# Reshaping a minibinder against a YbaK-family domain

An arginine projects from a helix of the target into a cluster of aspartates on the starting binder. Around it lie lysines, loops and a hydrophobic patch. The target is a YbaK/aminoacyl-tRNA synthetase-associated domain-containing protein from Chloroflexota, possibly just one domain of it, and its partner is an 88-residue minibinder.

Target sequence: MQAYSIPGEILHLSTPTPTVETAAQAVGTSVDQIIKSILFMVDQQPVLAIACGLSSINSRAIANLYGVGRKRVKLASPATVLEISGYEVGAMPPFGHRQPLATLIDRRVLDFTDAYAGGGAENAILHLNPQDILRVTGAKVLDLLD

Starting binder: STLERMEDAFDDFEDLAEFFGADTEGFDEIKEEYRERLEKNGEDDREALEELYEELEKKKKGFEGRDSSFPERNELESALERMKRLFQ

Here is the predicted structure of the unmutated complex.
């Protein structure tokens, strides 16, 4: 995880938290404040999409943003996620990757001042202010849901 | 339209099935079958939409025991929920 002047902190848990519900329970927060980072490929371009953990990202929104047909937007494979980001699927943080990633954030994530994201390992959670994602990554804000 | 929403949810489900290592051969034929039923019978054909949902839910159970990542599993469940909302 790259260190910037941000308020985020890594919380180390004794056990993995495999669901949004178990993650929320482990940190004592609402499920709405658990956020996910999912890597897509728009053709050959990696694009990170960030949304609340129980939300439903609609890949059509990504296709529309890039002006491409729906079939040109695909989830990055687990191998591609590791290669491009430096993190395993399921542990993906919103920043701090092996390389900068074009980043999209669903507008509803910004309704919170505290959020909890993947921390780079199964037993690590990043506690942060979602506004810092914008500051660090220059993420584009849009409606990523249906 | 309901047809567009069905196809978007189906496509997202298919991508997620591939992500989890499922064989998605035959998925295009399933999508085409139900697209044709909705075009022929009307986009309010709740029986067709419910049948499609149940078929996808059965497929999901076939790969639920595989290694999975936390956020993509929720996306898979959410894609099915989007399909379910079409006929609630």
């Amino acid at each position: 995880m790259q260190a910037y002047s941000i308020p985020g902190e890594i919380l180390h848990l004794s056990t993995p938290t495999p669901t949004v519900e178990t993650a929320a329970q482990a940190v004592g927060t609402s499920v709405d404040q658990i956020i996910k980072s999912i890597l897509f490929m728009v053709d050959q371009q990696p694009v990170l999409a960030i949304a609340c953990g129980l939300s439903s990202i609609n890949s059509r929104a990504i296709a529309n943003l890039y002006g491409v047909g729906r079939k040109r937007v695909k989830l990055a494979s687990p191998a591609t996620v590791l290669e491009i980001s430096g993190y395993e699927v399921g542990a993906m943080p919103p920043f701090g990757h092996r390389q900068p990633l074009a980043t999209l954030i669903d507008r509803r994530v910004l309704d919170f001042t505290d959020a909890y994201a993947g921390g780079g390992a199964e037993n690590a959670i990043l506690h942060l202010n979602p506004q810092d994602i914008l500051r660090v990554t220059g993420a584009k804000v849009l409606d990523l849901l249906d | 339209s309901t047809l567009e929403r069905m196809e978007d949810a189906f496509d997202d489900f298919e991508d997620l099935a591939e992500f989890f290592g499922a064989d998605t051969e035959g998925f295009d034929e399933i999508k085409e079958e139900y697209r044709e039923r909705l075009e022929k019978n009307g986009e309010d054909d709740r029986e067709a939409l419910e049948e499609l949902y149940e078929e996808l839910e059965k497929k999901k159970k076939g790969f639920e025991g595989r290694d999975s990542s936390f956020p993509e599993r929720n996306e898979l469940e959410s894609a099915l929920e989007r399909m379910k909302r079409l006929f609630q």

All structures and binding effects here are model predictions, and experiments might disagree. Each round tests a substitution on the reference, meaning the best design so far. The binder meets the target mainly through its helices 1 and 4.

## Round 1: Glu75Trp

Binder Glu75, on helix 4, forms a salt bridge with target Lys36, touches Ile38 and hydrogen-bonds to the Ile57 backbone. Is the Glu75Trp variant predicted to bind more tightly than the reference?

No, less tightly. Tryptophan trades those contacts for packing against target Phe40, Ser56, Ile57 and Leu75, where its rigid ring may be too bulky.

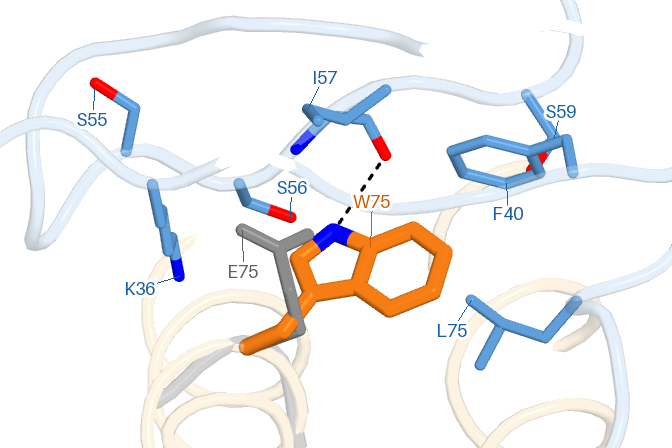
Glu75Trp, with the old side chain gray, the new one orange, and target residues including Lys36, Phe40 and Ile57 blue. These views use one predicted model apiece and draw its polar contacts as dashes; the text follows the consensus of the predictions, so the two can differ.

## Round 2: Lys31Phe

Binder Lys31, on helix 2, sits near another positive charge, target Lys71. Which direction does predicted affinity move with Lys31Phe?

Downward. Phenylalanine finds no lasting partner, and binder Glu75 loses its packing against target Ile38 and Ile57. The cost may be indirect, arising within the binder's fold.

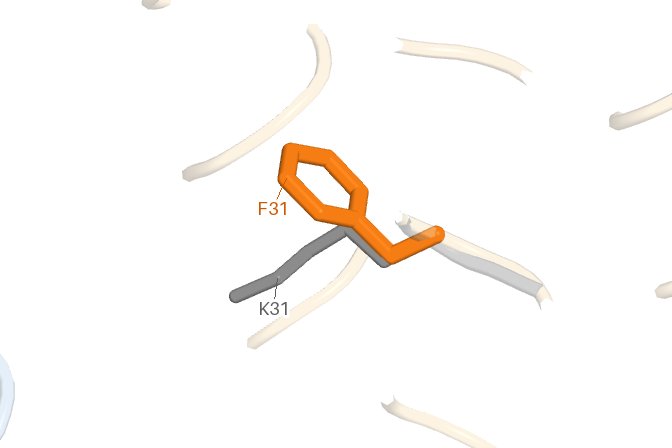
Lys31Phe, with the old binder overlaid on the new pose and no target residue near enough to draw.

## Round 3: Arg82Glu

Binder Arg82, on helix 4, rests against target Asn58. Would Arg82Glu help or hurt the modelled interaction?

It hurts. Glutamate keeps no steady hold on the target, perhaps because it lacks arginine's reach.

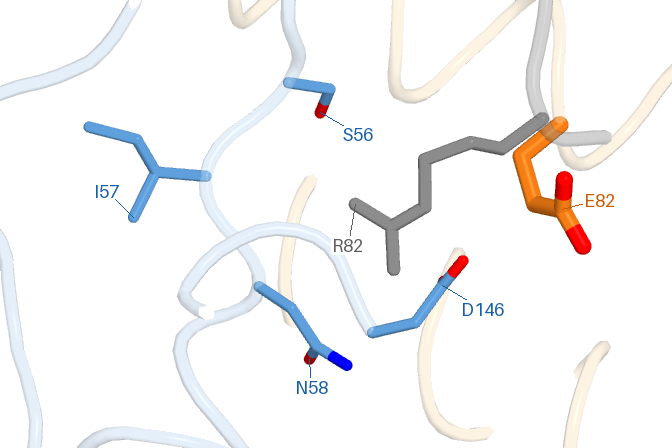
Arg82Glu beside target Ser56, Ile57, Asn58 and Asp146.

## Round 4: Asp11Phe

Binder Asp11, on helix 1, touches target Arg70 and hydrogen-bonds to it through its own backbone. Is the Asp11Phe variant expected to bind more tightly than the reference?

Yes, more tightly, and it becomes the reference. The ring lies against target Arg70 and Lys71, while binder Asp8 gains a salt bridge to Arg70 and binder Asp15 loses one. The long carbon stems of arginine and lysine probably offer a good surface for an aromatic ring.

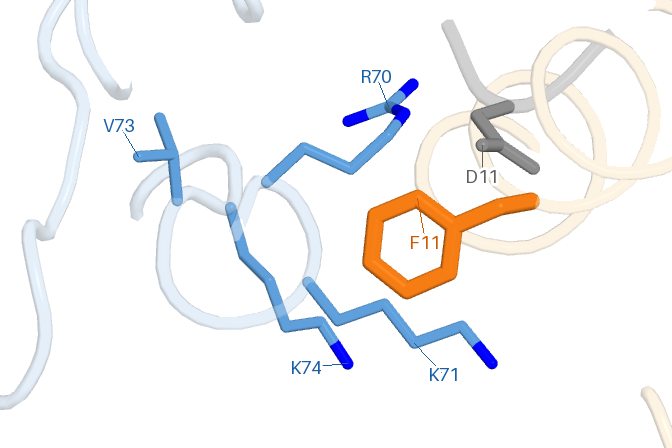
Asp11Phe beside target Arg70, Lys71, Val73 and Lys74.

## Round 5: Ser69Tyr

Binder Ser69, in a loop, touches target Pro18. Which way does computed affinity move with Ser69Tyr?

It stays about level, so serine remains. Tyrosine reaches target Thr19 as well as Pro18, but extra contact here seems to add little.

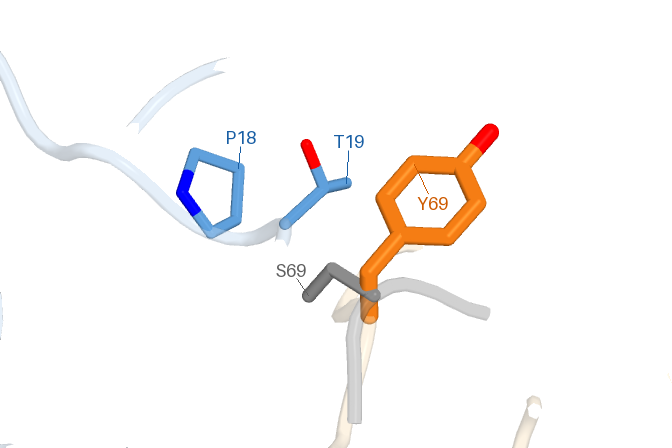
Ser69Tyr beside target Pro18 and Thr19.

## Round 6: Leu16Phe

Binder Leu16, on helix 1, leans on target Leu75. Would Leu16Phe help or hurt the predicted interaction?

It hurts. Phenylalanine meets the same leucine, while binder Asn74 loses touch with target Leu54. The larger ring may shift the binder without gaining a new partner.

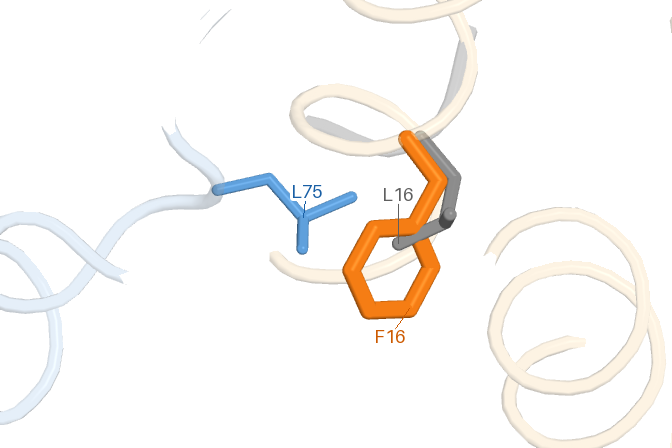
Leu16Phe beside target Leu75.

## Round 7: Phe11Glu

Binder Phe11 lies along target Arg70 and Lys71. Does the Phe11Glu variant bind more tightly than the reference in the model?

No, far less tightly. Glutamate forms a salt bridge with target Arg70 but gives up Lys71. Aromatic packing appears to be worth much more here than an opposite charge.

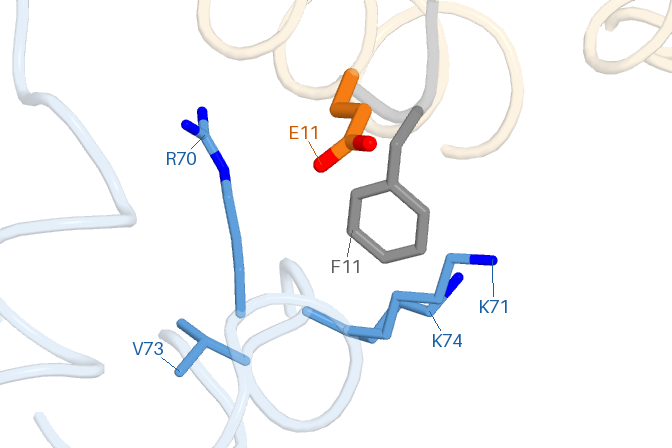
Phe11Glu beside target Arg70, Lys71, Val73 and Lys74.

## Round 8: Leu16Thr

Binder Leu16 still contacts target Leu75. Which direction does predicted affinity take with Leu16Thr?

It stays roughly put, and leucine is kept. Threonine also reaches target Leu75. Taken with the phenylalanine result, this suggests that the position tolerates shrinking better than growing.

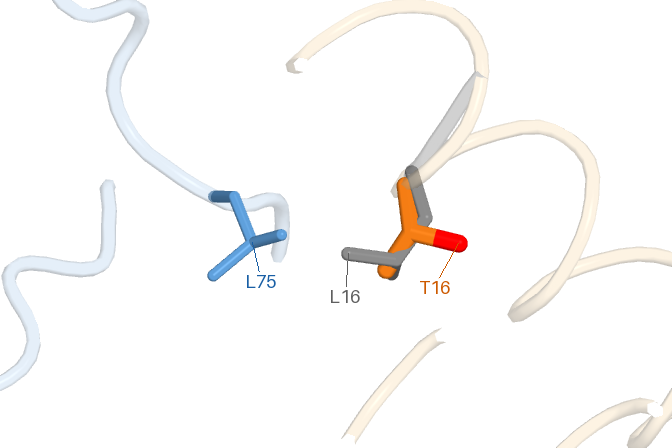
Leu16Thr beside target Leu75.

## Round 9: Glu72Gln

Binder Glu72, on helix 4, sits against target Ile38 and Leu75. Would Glu72Gln help or hurt the computed interaction?

It helps, and is carried forward. Glutamine keeps both partners, while new hydrogen bonds join the binder's Pro71 backbone to target Lys36 and binder Asn74 to the target's Leu54 backbone. A neutral amide is probably easier than a charge to place against hydrophobic side chains.

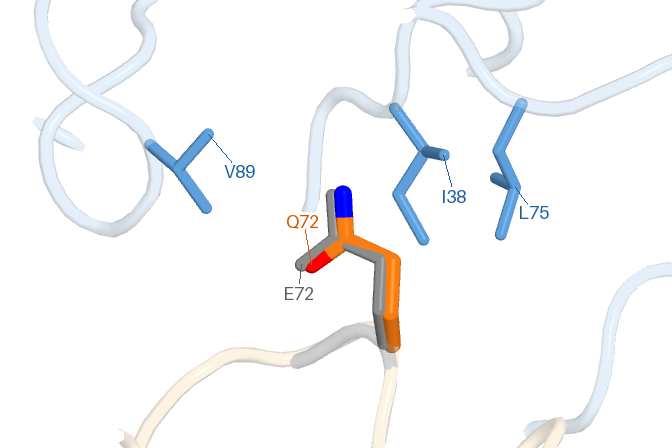
Glu72Gln beside target Ile38, Leu75 and Val89.

## Round 10: Pro71Glu

Binder Pro71, early in helix 4, nestles against target Lys36 and Ile38. Is the Pro71Glu variant predicted to bind more tightly than the reference?

No, far less tightly. Glutamate touches only target Lys36, without the backbone hydrogen bond, and the preceding binder loop lets go of target Pro18 and Val89. Proline's rigid ring may organize this corner.

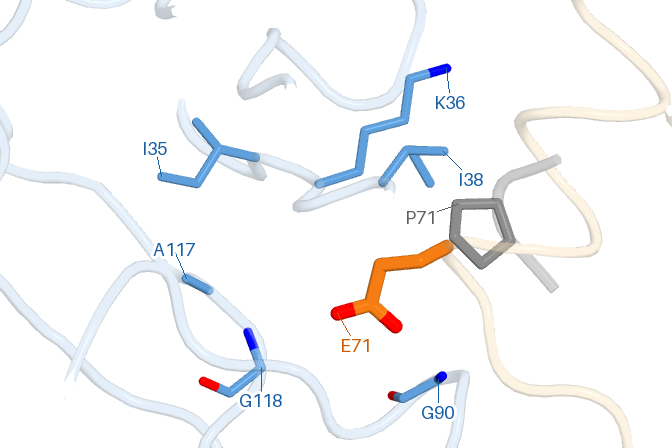
Pro71Glu with target residues including Lys36, Ile38 and Gly90.

## Round 11: Glu75Met

Binder Glu75 now pairs with target Lys36, touches Ser56 and hydrogen-bonds to the Ile57 backbone. Where does modelled affinity go with Glu75Met?

Nowhere much, so glutamate stays. Methionine settles against target Phe40 and Leu75. Hydrophobic packing can apparently replace the polar bonds when the side chain is slimmer and more flexible than tryptophan.

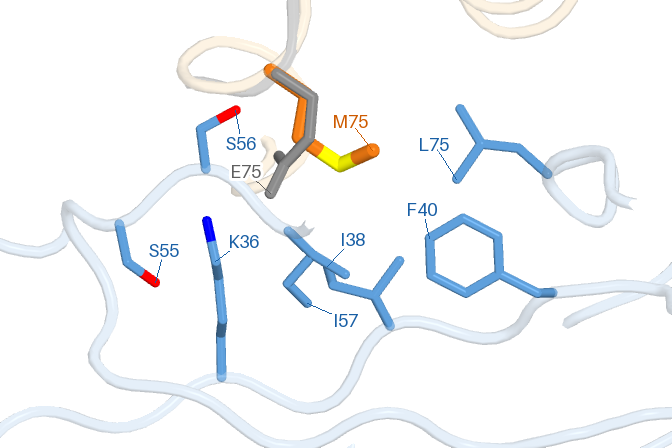
Glu75Met with target residues including Lys36, Phe40 and Leu75.

## Round 12: Asn74His

Binder Asn74, on helix 4, touches target Leu54 and hydrogen-bonds to its backbone. Would Asn74His help or hurt the predicted interaction?

Neither, really, and the reference stands. Histidine keeps the contact without the hydrogen bond, suggesting that the bond contributes little.

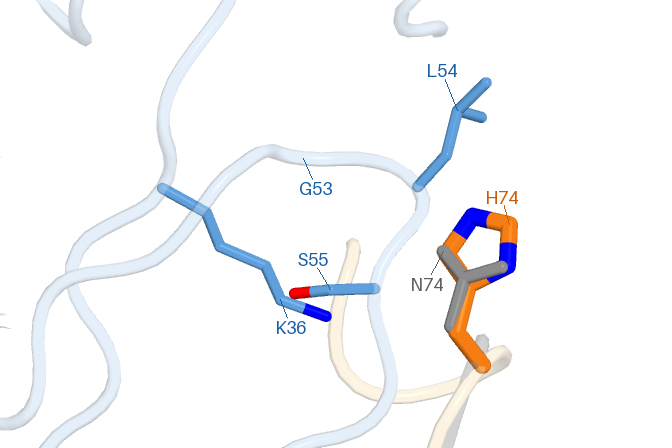
Asn74His beside target Lys36, Gly53, Leu54 and Ser55.

## Round 13: Phe11Tyr

Binder Phe11 remains against target Arg70 and Lys71. Is the Phe11Tyr variant expected to bind more tightly than the reference?

No, about as tightly, so phenylalanine stays. Tyrosine preserves the packing and adds hydrogen bonds to the target backbone at Arg70 and Val73, while binder Asp12 loses its salt bridge to Arg70. The shared ring is probably what counts.

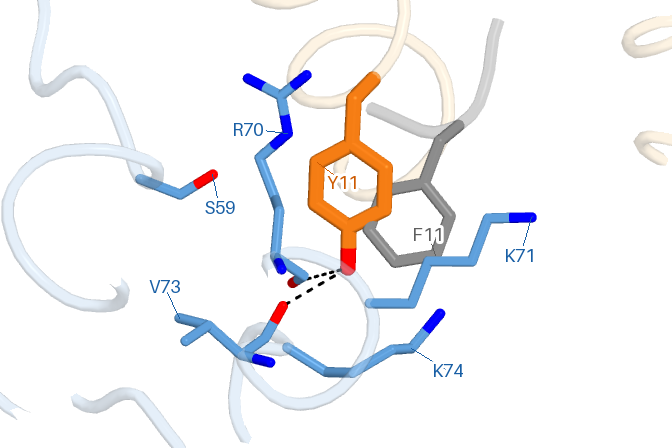
Phe11Tyr with target residues including Arg70, Lys71 and Val73.

## Round 14: Gln72Trp

Binder Gln72 contacts target Ile38 and Leu75. Which direction does computed affinity move with Gln72Trp?

Sharply downward. Tryptophan meets target Val89 instead, binder Phe70 loses that same valine, and the hydrogen bonds gained with glutamine disappear. Removing the charge seems useful only if the replacement fits.

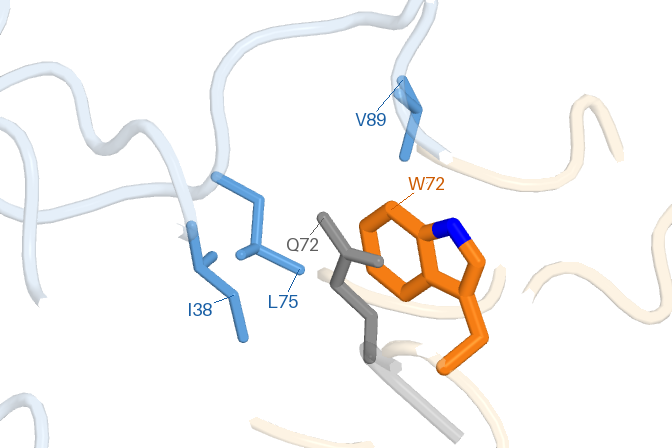
Gln72Trp beside target Ile38, Leu75 and Val89.

## Round 15: Asp15Trp

Binder Asp15, on helix 1, touches target Lys74 and hydrogen-bonds to the Leu75 backbone. Would Asp15Trp help or hurt the modelled interaction?

It hurts badly. The binder can no longer be placed reliably, so its new contacts are unknown. A bulky ring plausibly cannot fit where a short polar side chain meets the target's strand.

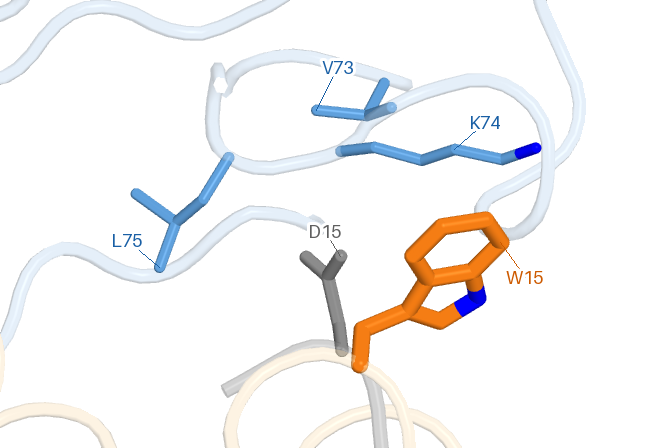
Asp15Trp with target Val73, Lys74 and Leu75.

## Round 16: Pro71Gly

Binder Pro71 rests on target Lys36 and Ile38, with its backbone hydrogen-bonded to the lysine. Is the Pro71Gly variant predicted to bind more tightly than the reference?

No, much less tightly. Glycine only grazes those residues, and binder Ser69 and Phe70 again lose their previous partners. As with glutamate, losing proline's shape and stiffness is the likely cause.

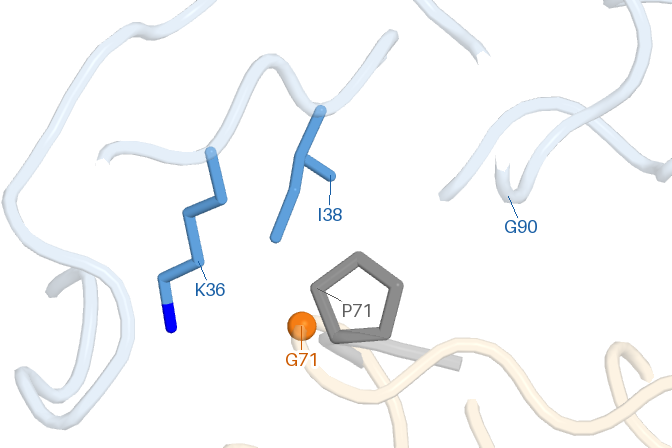
Pro71Gly beside target Lys36, Ile38 and Gly90.

## Round 17: Phe19Trp

Binder Phe19, on helix 1, covers target Leu75, Ser77, Pro78 and Val89. Which way does expected affinity move with Phe19Trp?

Downward. Tryptophan keeps most of that packing and hydrogen-bonds to the target's Ala76 backbone, but binder Pro71 and Asn74 lose their hydrogen bonds. The larger ring may unsettle helix 4.

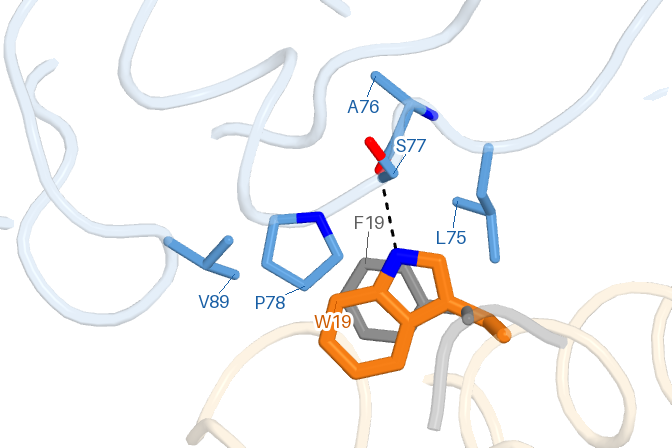
Phe19Trp with target residues including Leu75, Ala76, Pro78 and Val89.

## Round 18: Ser78Gly

Binder Ser78, on helix 4, hydrogen-bonds to target Ser56 and Asp146. Would Ser78Gly help or hurt the predicted interaction?

It helps, and is kept. Glycine hardly brushes target Ser56, but binder Asp8 gains packing against target Arg60, and binder Asp12 gains hydrogen bonds to target Ser59. Removing the side chain may let the binder settle differently, although other bonds are lost and the contacts do not fully explain the gain.

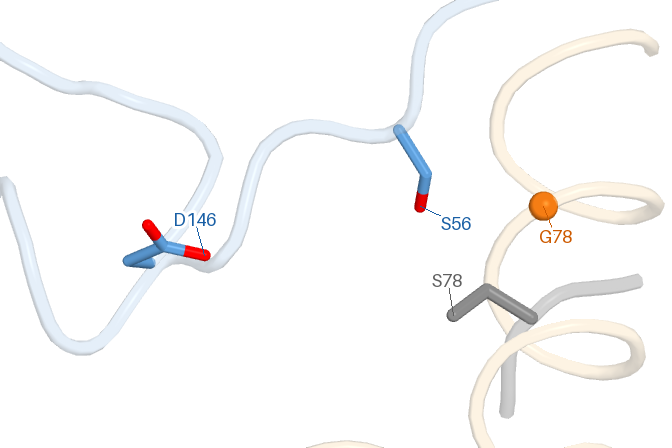
Ser78Gly beside target Ser56 and Asp146.

## Asp11Phe/Glu72Gln/Ser78Gly

The best design overall combines these substitutions. It is predicted to bind far better than the starting binder, and its interface is modelled with confidence.

Final binder: STLERMEDAFFDFEDLAEFFGADTEGFDEIKEEYRERLEKNGEDDREALEELYEELEKKKKGFEGRDSSFPQRNELEGALERMKRLFQ

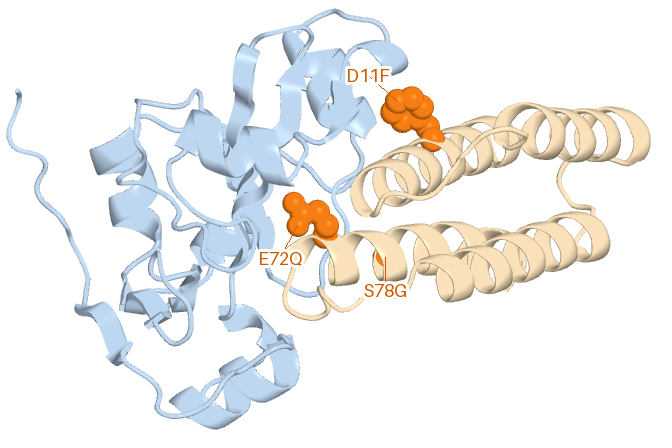
The whole final complex, with the target pale blue, the binder pale orange and the Asp11Phe/Glu72Gln/Ser78Gly substitutions as orange spheres.

## What this target wants from a binder

On binder helix 1, the predictions favor an aromatic ring at position 11, either phenylalanine or tyrosine, against target Arg70 and Lys71. They favor keeping binder Asp15 at the target's Leu75 backbone, binder Phe19 on the hydrophobic patch, and a modest side chain such as leucine or threonine at position 16. Binder Asp8, Asp12 and Glu18 supply polar contacts around this core, though no round tests them directly.

On binder helix 4, the predictions favor proline at 71, neutral glutamine at 72, glycine at 78 and arginine over glutamate at 82. Position 75 accepts glutamate or methionine, and 74 accepts asparagine or histidine. On helix 2, lysine at 31 fares better than phenylalanine despite the nearby positive charge.

The predictions argue against adding acids simply because the site is rich in arginine and lysine, since glutamate loses ground at binder positions 11, 71 and 82. They also disfavor excess bulk, whether phenylalanine at 16 or tryptophan at 15, 19, 72 or 75.